Designing a minibinder for a Nymphaea colorata kinase domain

A tyrosine sits on a helix of this binding site, offering both an aromatic ring and a hydroxyl group among leucines, valines and a few acidic side chains. It belongs to the target, a serine-threonine/tyrosine-protein kinase catalytic domain-containing protein from Nymphaea colorata.

The target sequence, possibly just one domain of the protein: MAGQLSMKADVYSYGILLLEVFTGRKPTDEQFDGDFSLRQWVAEAFPVSISDVIDSHLLNENNITPSERSVAMNDLLVMIMEIGLSCSRVCPNERIDMKEVVVGLRRI

The starting binder, 80 residues long, with two helices facing the target: SIEPEIIDAEQKLIIVNFLLEVVKKMLDVVRRRARRRKGGDPSPKKLIKVVKEQRRDLKRRKKELKRALKELRKRRRRRQ

Modelled complex:
């Protein structure tokens, strides 16, 4: 029983970690407060404007160009941010579990 | 033709290298957070383990893609 609640907290931390690394913004960043969070910022851009919240330095370091490869990269970013949002839902029971995270990422 | 398979493998390699960089950053963040916590929460150890396993999987995937790409390029030369 204790493991079930701990797994939901572990999933949440994983989700927030994904959002932080991909956006380059900390959950404690000054622009985020009790009414507007890192998660909410990403959720509002998802999925159509997801590239607007992604850390440009992360992309530039990997020589991501506007080509057919950029289309595949955008699809990847959408998929990963969907996982991050699904892991970090406010209600623990609405979060995906760690097995689903692993399956989703291995589809890449 | 074999060209679409080569392009696909090349795209997957770019993605895997990007994800390996992401995993490095994730480990840095989790380890910094773990140092600030004073007992009571074992979550950082489990999170580090999960991310490390993802890194191992990505490194394995990268080796497989490199091997596949080398063979595809060899096959392309034989057909030209």
């Amino acid at each position: 029983m204790a493991g079930q609640l701990s797994m939901k907290a572990d999933v949440y931390s994983y989700g927030i970690l994904l959002l932080e690394v991909f956006t380059g913004r900390k959950p404690t960043d000054e622009q985020f407060d009790g009414d507007f969070s890192l998660r909410q910022w990403v959720a509002e851009a998802f999925p159509v404007s997801i590239s607007d919240v992604i850390d440009s330095h992360l992309l530039n370091e990997n020589n991501i160009t506007p080509s057919e490869r950029s289309v595949a990269m955008n699809d990847l970013l959408v998929m990963i941010m969907e996982i991050g949002l699904s892991c970090s839902r406010v209600c623990p029971n609405e979060r995906i579990d760690m097995k689903e995270v692993v399956v989703g990422l291995r589809r890449i | 033709s074999i060209e679409p398979e080569i392009i696909d493998a090349e795209q997957k390699l770019i993605i895997v290298n990007f994800l390996l960089e992401v995993v490095k950053k994730m480990l840095d963040v989790v380890r910094r957070r773990a140092r600030r916590r004073k007992g009571g929460d074992p979550s950082p150890k489990k999170l580090i383990k999960v991310v490390k396993e993802q890194r191992r999987d990505l490194k394995r995937r990268k080796k497989e893609l490199k091997r596949a790409l080398k063979e595809l390029r060899k096959r392309r030369r034989r057909r030209q």

None of these binders has been made or assayed, and the structures and binding effects are all computed. Each candidate applies swaps to the template, the best binder so far, and is compared with it. Residues belong to the binder unless marked as the target's.

What does F18H/Q54F do to the starting template? F18, on the first helix, lies against target F22, L58, L59, N62, M73, L76 and L77. Q54, on the second, hydrogen-bonds to the tyrosine, target Y14.

Prediction: A large loss of predicted affinity, with no reliable bound structure. Histidine may be too polar for this greasy patch, and phenylalanine cannot form the hydrogen bond, so either swap could be responsible.

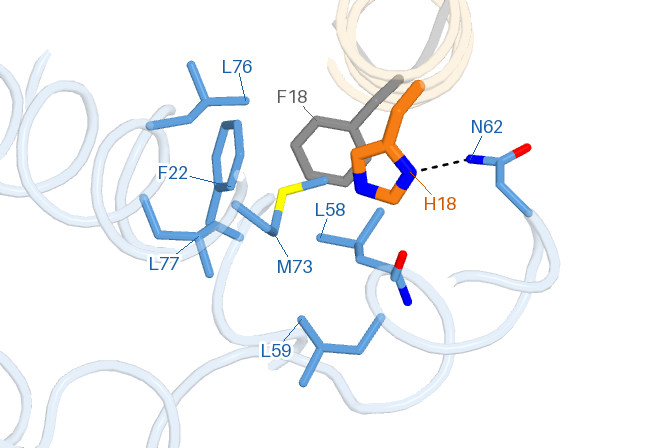
F18H beside target F22, L58, M73 and L77, with the old side chain gray, the new one orange and target residues blue. The close-ups each come from a single predicted structure, whose polar contacts are dashed; the text goes by what most predictions agree on, which may be fewer bonds.

How does I15M/F18V/K25Y/Q54N fare? Besides revisiting F18 and Q54, it replaces I15, which touches target L76, and K25, which rests on target V21 and L58 and forms a salt bridge with target E61.

Prediction: Predicted affinity decreases sharply. M15 reaches more of the target and N54 keeps the hydrogen bond, but V18 retains only target F22, L58 and N62, and Y25 only target V21. Reduced packing and the missing salt bridge are plausible causes.

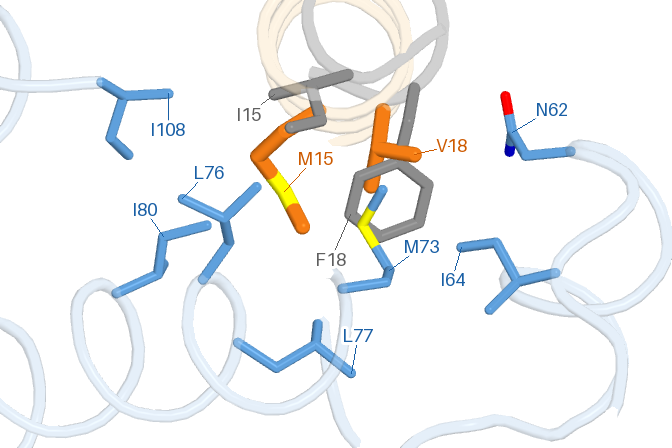
F18V and I15M with target N62, M73, L76, L77 and I80.

What follows from L19F/V29W/R33E/D57E? On the first helix, L19 touches target I108, V29 touches target L17, and R33 pairs with target E20. D57 has no steady partner.

Prediction: The candidate takes a large predicted loss and has no dependable placement. The bulky rings may crowd the interface, while E33 would put a negative charge beside target E20.

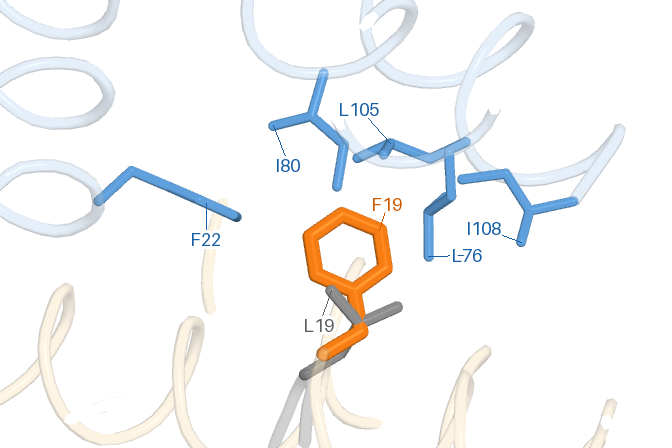
L19F among target F22, L76, I80 and I108.

What about I15V/V29S/L47I/Q54F? I15 and V29 meet target L76 and L17 respectively. On the second helix, L47 covers target S13, Y14 and L17, and Q54 bonds to the tyrosine.

Prediction: Predicted affinity decreases greatly, and no convincing complex emerges. Trimming nonpolar side chains while removing a hydrogen bond probably leaves too little to hold the helices in place.

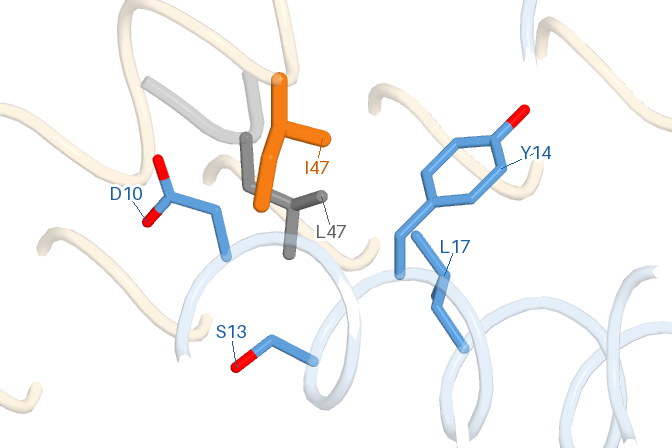
L47I near target D10, S13, Y14 and L17.

How does the template respond to L19Q/V51A? L19 leans on target I108, and V51, on the second helix, grazes target Y14 and L17.

Prediction: There is a large predicted loss. Q19 only brushes target L76 and I108, and A51 has no steady contact. L47 also leaves target L17 and Q54 leaves target Y14, suggesting that the swaps together loosen the second helix.

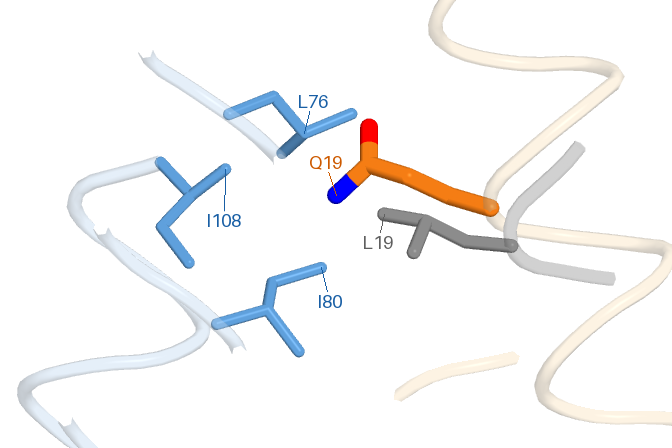
L19Q beside target L76, I80 and I108.

What happens with I15M/V22I? Both sit on the first helix, I15 against target L76 and V22 against target F22 and L58.

Prediction: Predicted affinity increases, and this candidate becomes the template. M15 spans target A72, M73, L76 and I108, while I22 meets target F22 and I80. F18 and L19 also pick up target I80, although F18 gives up target M73 and L76. The flexible methionine and larger isoleucine probably fill this nonpolar surface better, but their contributions cannot be separated.

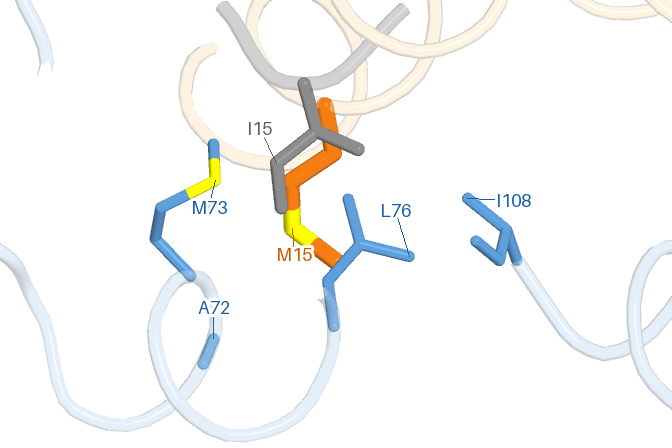
I15M with target A72, M73, L76 and I108.

Where does Q11K/N17Q/K46P/Q54K lead? In this template, Q11 hydrogen-bonds to target S70, N17 grazes target N62, and K46 grazes target D10. Q54 bonds to target Y14 and touches target L105.

Prediction: A large predicted loss follows, with the binding geometry unresolved. Proline may disturb the second helix, and lysine, unlike glutamine, cannot accept a hydrogen bond with its charged side chain.

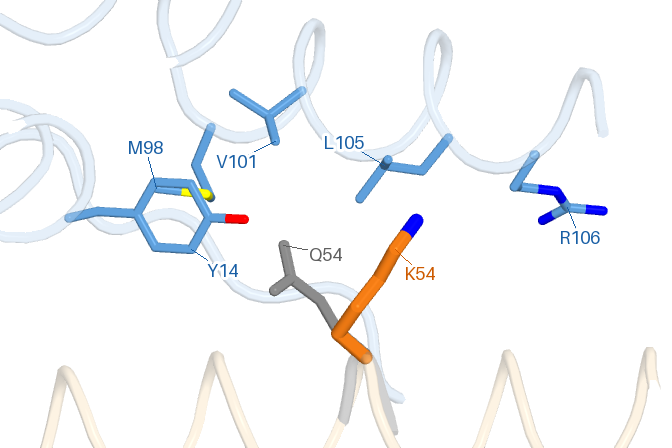
Q54K, overlaid on the template's pose, with target Y14, V101, L105 and R106.

What is the effect of I14T/K25F/E53Y/R61M? I14 lightly touches target M73, K25 lies along target V21 and L58, and R61 hydrogen-bonds to the backbone of target I108. E53 has no lasting contact.

Prediction: Predicted affinity decreases steeply, and the binder cannot be placed with confidence. A rigid ring may fit poorly where lysine's slender chain lies, though the other swaps could contribute.

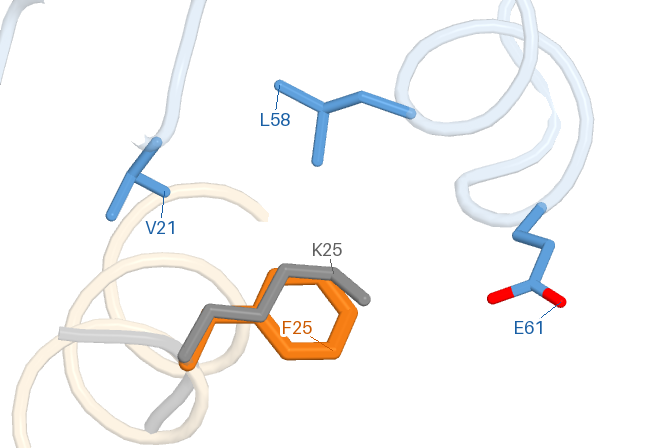
K25F next to target V21, L58 and E61.

How does L19E/R33A/K49I/V50L compare? L19 contacts target L76 and I80, R33 pairs with target E20, and V50 sits against target Y14 and M98. K49 has no regular partner.

Prediction: Predicted affinity is about unchanged, so the template stays. The binder shifts, leaving E19 just in reach of target L76, A33 on target Y14, and L50 on target L105 and R106. This repositioning may offset the lost salt bridge and accommodate a charge at position 19.

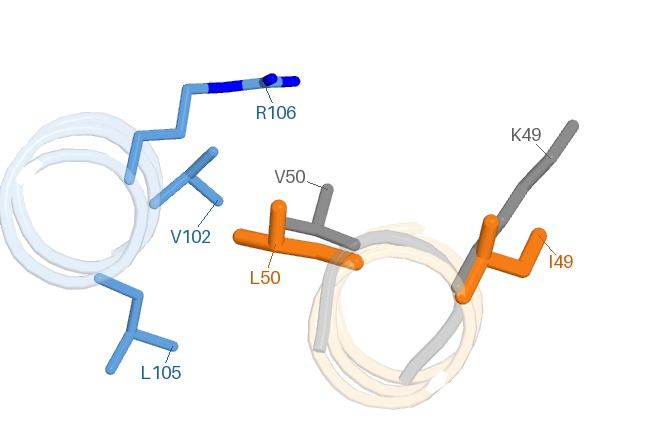
V50L and K49I with target V102, L105 and R106, the template overlaid on the candidate's pose.

What comes of Q11E/F18L/L47I/A68R? Q11 bonds to target S70, and F18 now contacts target F22, L58, N62, I64, L77 and I80. L47 covers target S13, Y14 and L17, while A68 makes no steady contact.

Prediction: A predicted gain makes this candidate the template. E11 keeps the bond to target S70, L18 touches target L58, N62 and I64, I47 touches target S13, and R68 stays free. E21 gains target L58. Since positions 18 and 47 touch less than before, the contacts do not readily explain the gain, and no single swap can claim it.

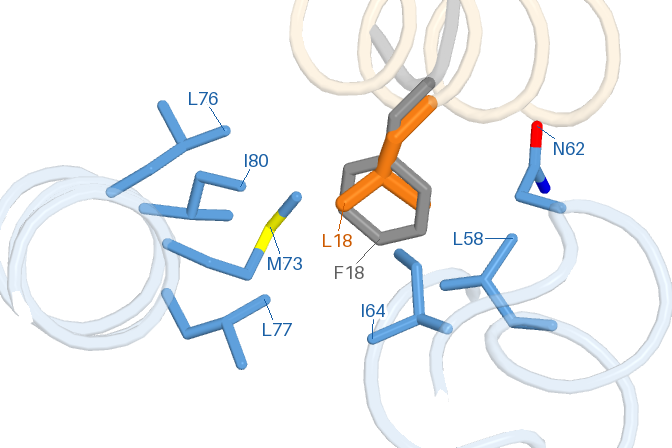
F18L among target L58, N62, I64, L77 and I80.

What does I22D/V30I/K46E/E53Q do? I22 now rests on target F22 and L58, and V30 skims target L17. On the second helix, K46 forms a salt bridge with target D10 and E53 touches target V102.

Prediction: The predicted loss is large, and no trustworthy complex forms. Burying aspartate against nonpolar residues is probably costly, and E46 would face a like charge in target D10.

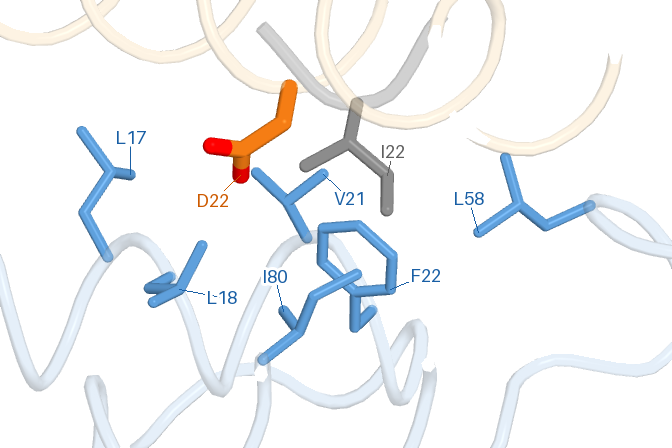
I22D facing target V21, F22, L58 and I80.

And L18N/V50L/Q54G/R61Y? L18 meets target L58, N62 and I64, V50 meets target Y14, M98 and V102, and R61 grazes target I108. Q54 touches target L105 and hydrogen-bonds to target Y14 and the backbone of target V101.

Prediction: Predicted affinity decreases by a wide margin, leaving the placement uncertain. Glycine removes the side-chain bonds of Q54 and tends to weaken helices, while asparagine makes position 18 polar. These seem likelier causes than V50L, which also appears in an earlier neutral candidate.

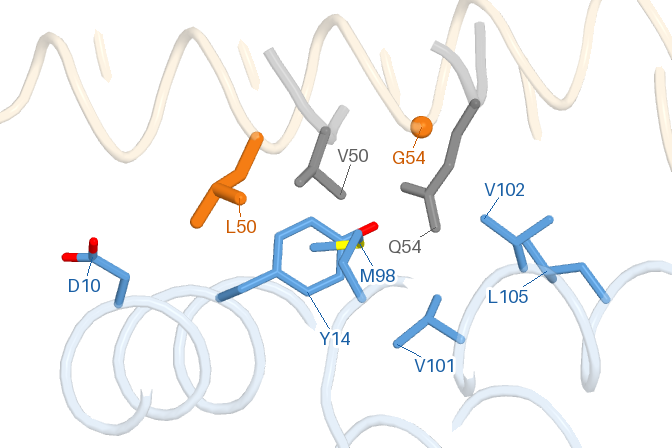
V50L and Q54G near target Y14, M98, V101 and V102.

How does I14L/V16I turn out? On the first helix, I14 has only glancing contact with target N62, I64 and M73, and V16 rests on target I108.

Prediction: Predicted affinity holds roughly level, and the template is kept. L14 skims target N62 and M73, and I16 skims target I108. R61 gains a bond to the backbone of target L105 as V50 loses target M98 and V102. Similar nonpolar side chains seem interchangeable at these rim positions.

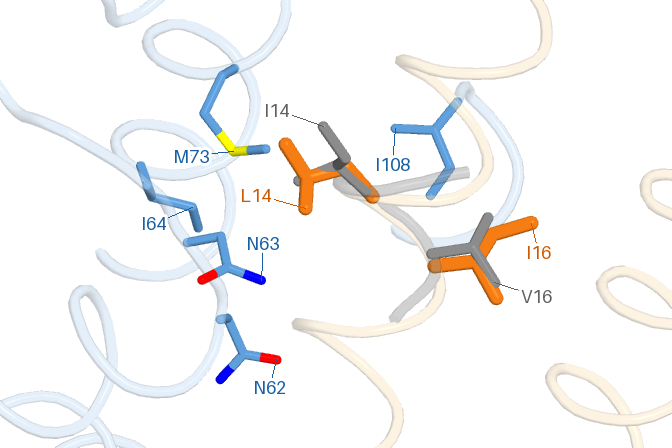
I14L and V16I with target N62, I64, M73 and I108.

What results from N17D/L19Q/R33K/E53A? N17 brushes target N62, L19 nestles against target L76, I80 and I108, R33 pairs with target E20, and E53 touches target V102.

Prediction: This candidate shows a large predicted loss. D17 and K33 preserve the old contacts, but Q19 keeps only target L76 and A53 has no steady partner. Q54 loses its packing against target Y14 and its bond to target V101. As in the earlier L19Q candidate, weaker seating of both helices may be the cause.

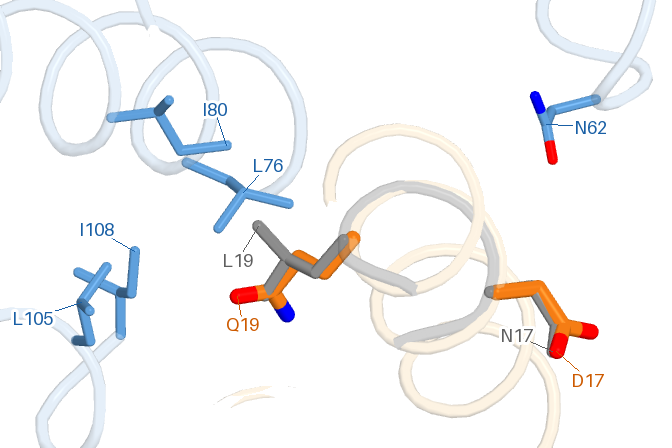
L19Q and N17D beside target N62, L76, I80 and I108.

What should we expect of E11K/I22V/K25D/Q54K? E11 bonds to target S70, I22 and K25 share target L58 and touch target F22 and V21 respectively, and Q54 bonds to target Y14 and V101.

Prediction: Predicted affinity decreases heavily, with no reliable arrangement of the chains. Aspartate lacks lysine's long nonpolar stem and may be repelled by target E61. Lysines at 11 and 54 are also suspects, having accompanied an earlier predicted loss.

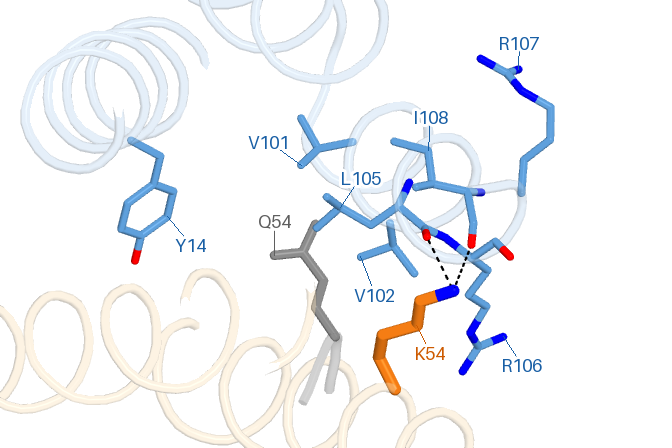
Q54K with target Y14, V101, L105 and R106.

How does I14F/L18N fare? I14 grazes target N62, I64 and M73, while L18, a helical turn along, sits against target L58, N62 and I64.

Prediction: The outcome is a large predicted loss. F14 lies on target R69 and N18 hydrogen-bonds to target N62, but E11 loses target S70 and M15 loses target M73. The new bond apparently cannot replace leucine's nonpolar packing, although the ring at 14 may also displace its neighbors.

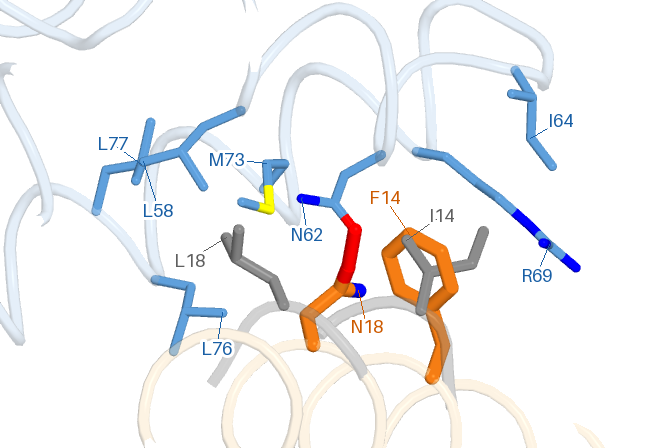
L18N and I14F near target L58, N62, I64 and R69.

What about L19M/K46I/D57E/R61V? L19 contacts target L76, I80 and I108. K46 and D57 form salt bridges with target D10 and R106 respectively, and R61 brushes target I108.

Prediction: There is no clear predicted gain or loss, and the template stands. M19 lies against target L76, L105 and I108. I46 and E57 still touch their partners without salt bridges, and V61 remains marginal. Those bridges may be dispensable, or new packing, such as I22 on target I80, may compensate.

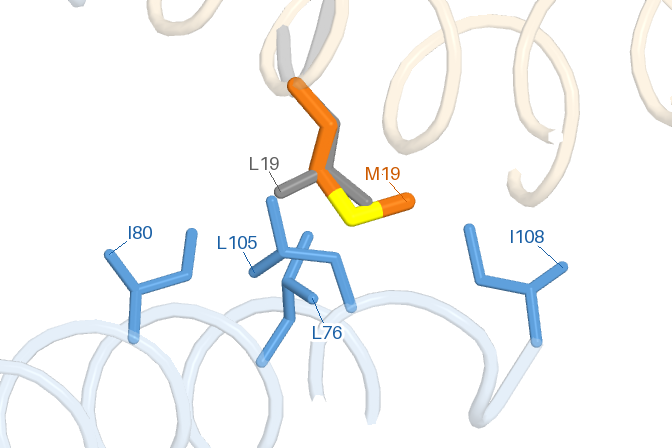
L19M among target L76, I80, L105 and I108.

What happens with V30A/K74A? V30 only skims target L17, and K74, far along the second helix, has no steady contact.

Prediction: Predicted affinity stays about the same, and the swaps are not adopted. A30 still skims target L17 and A74 remains free, so neither position seems to contribute much.

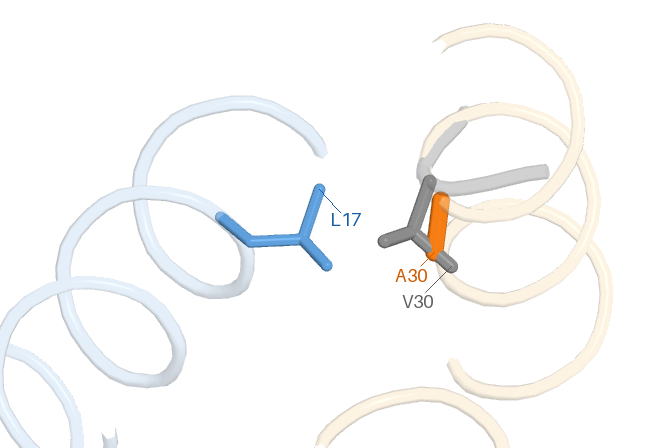
V30A beside target L17.

Where does E11Y/M26Q/V50P/D57L lead? E11 bonds to target S70, and M26 lies across target Y14, L17, L18 and V21. V50 touches target Y14, M98 and V102, and D57 pairs with target R106.

Prediction: Predicted affinity decreases greatly. The binder moves, placing Y11 on target L59, I64 and M73, P50 on target M98 and K99, and L57 on target L105 and R106. Q26 touches target Y14 and M98 and bonds to the backbone of target D10. These contacts probably cannot make up for losing methionine's nonpolar fit and putting proline in a helix.

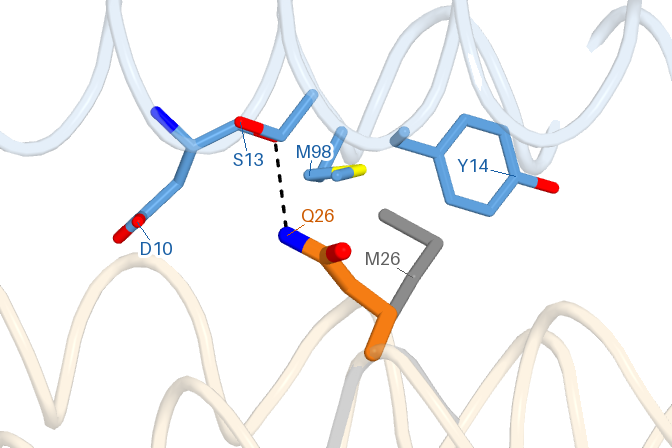
M26Q with target D10, S13, Y14 and M98, the template overlaid on the candidate's pose.

The best design overall carries Q11E/I15M/F18L/V22I/L47I/A68R, with higher predicted affinity than the start and a confidently modelled interface. Its sequence is: SIEPEIIDAEEKLIMVNLLLEIVKKMLDVVRRRARRRKGGDPSPKKIIKVVKEQRRDLKRRKKELKRRLKELRKRRRRRQ

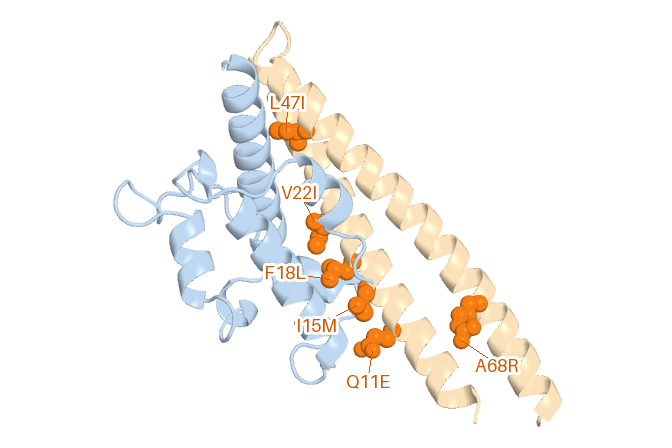
The whole final complex, with the target pale blue, the binder pale orange and side chains that differ from the start as orange spheres.

The predictions favor a nonpolar face on the first helix. M15 and L19 cover the region around target L76 and I108, L18 and I22 flank target L58, and M26 and V29 meet target L17. Medium-sized, flexible or branched side chains suit this face, and more contacts do not always mean higher predicted affinity. At its edges, the favored design has glutamate at 11 to bond with target S70 and lysine at 25 to lie along target V21 and L58.

On the second helix, the predictions favor valines at 50 and 51 against target Y14, with glutamine at 54 bonding to that tyrosine and the backbone of target V101. Every candidate that replaces Q54 or K25 has a large predicted loss, though always alongside other swaps. The salt bridges from R33, K46 and D57 look more negotiable, and positions 14, 16 and 30 tolerate modest nonpolar changes. The predictions argue against polar side chains at 18, 22 and 26, glutamine at 19, lysine at 11, prolines in the second helix, and added negative charges facing target D10, E20 or E61.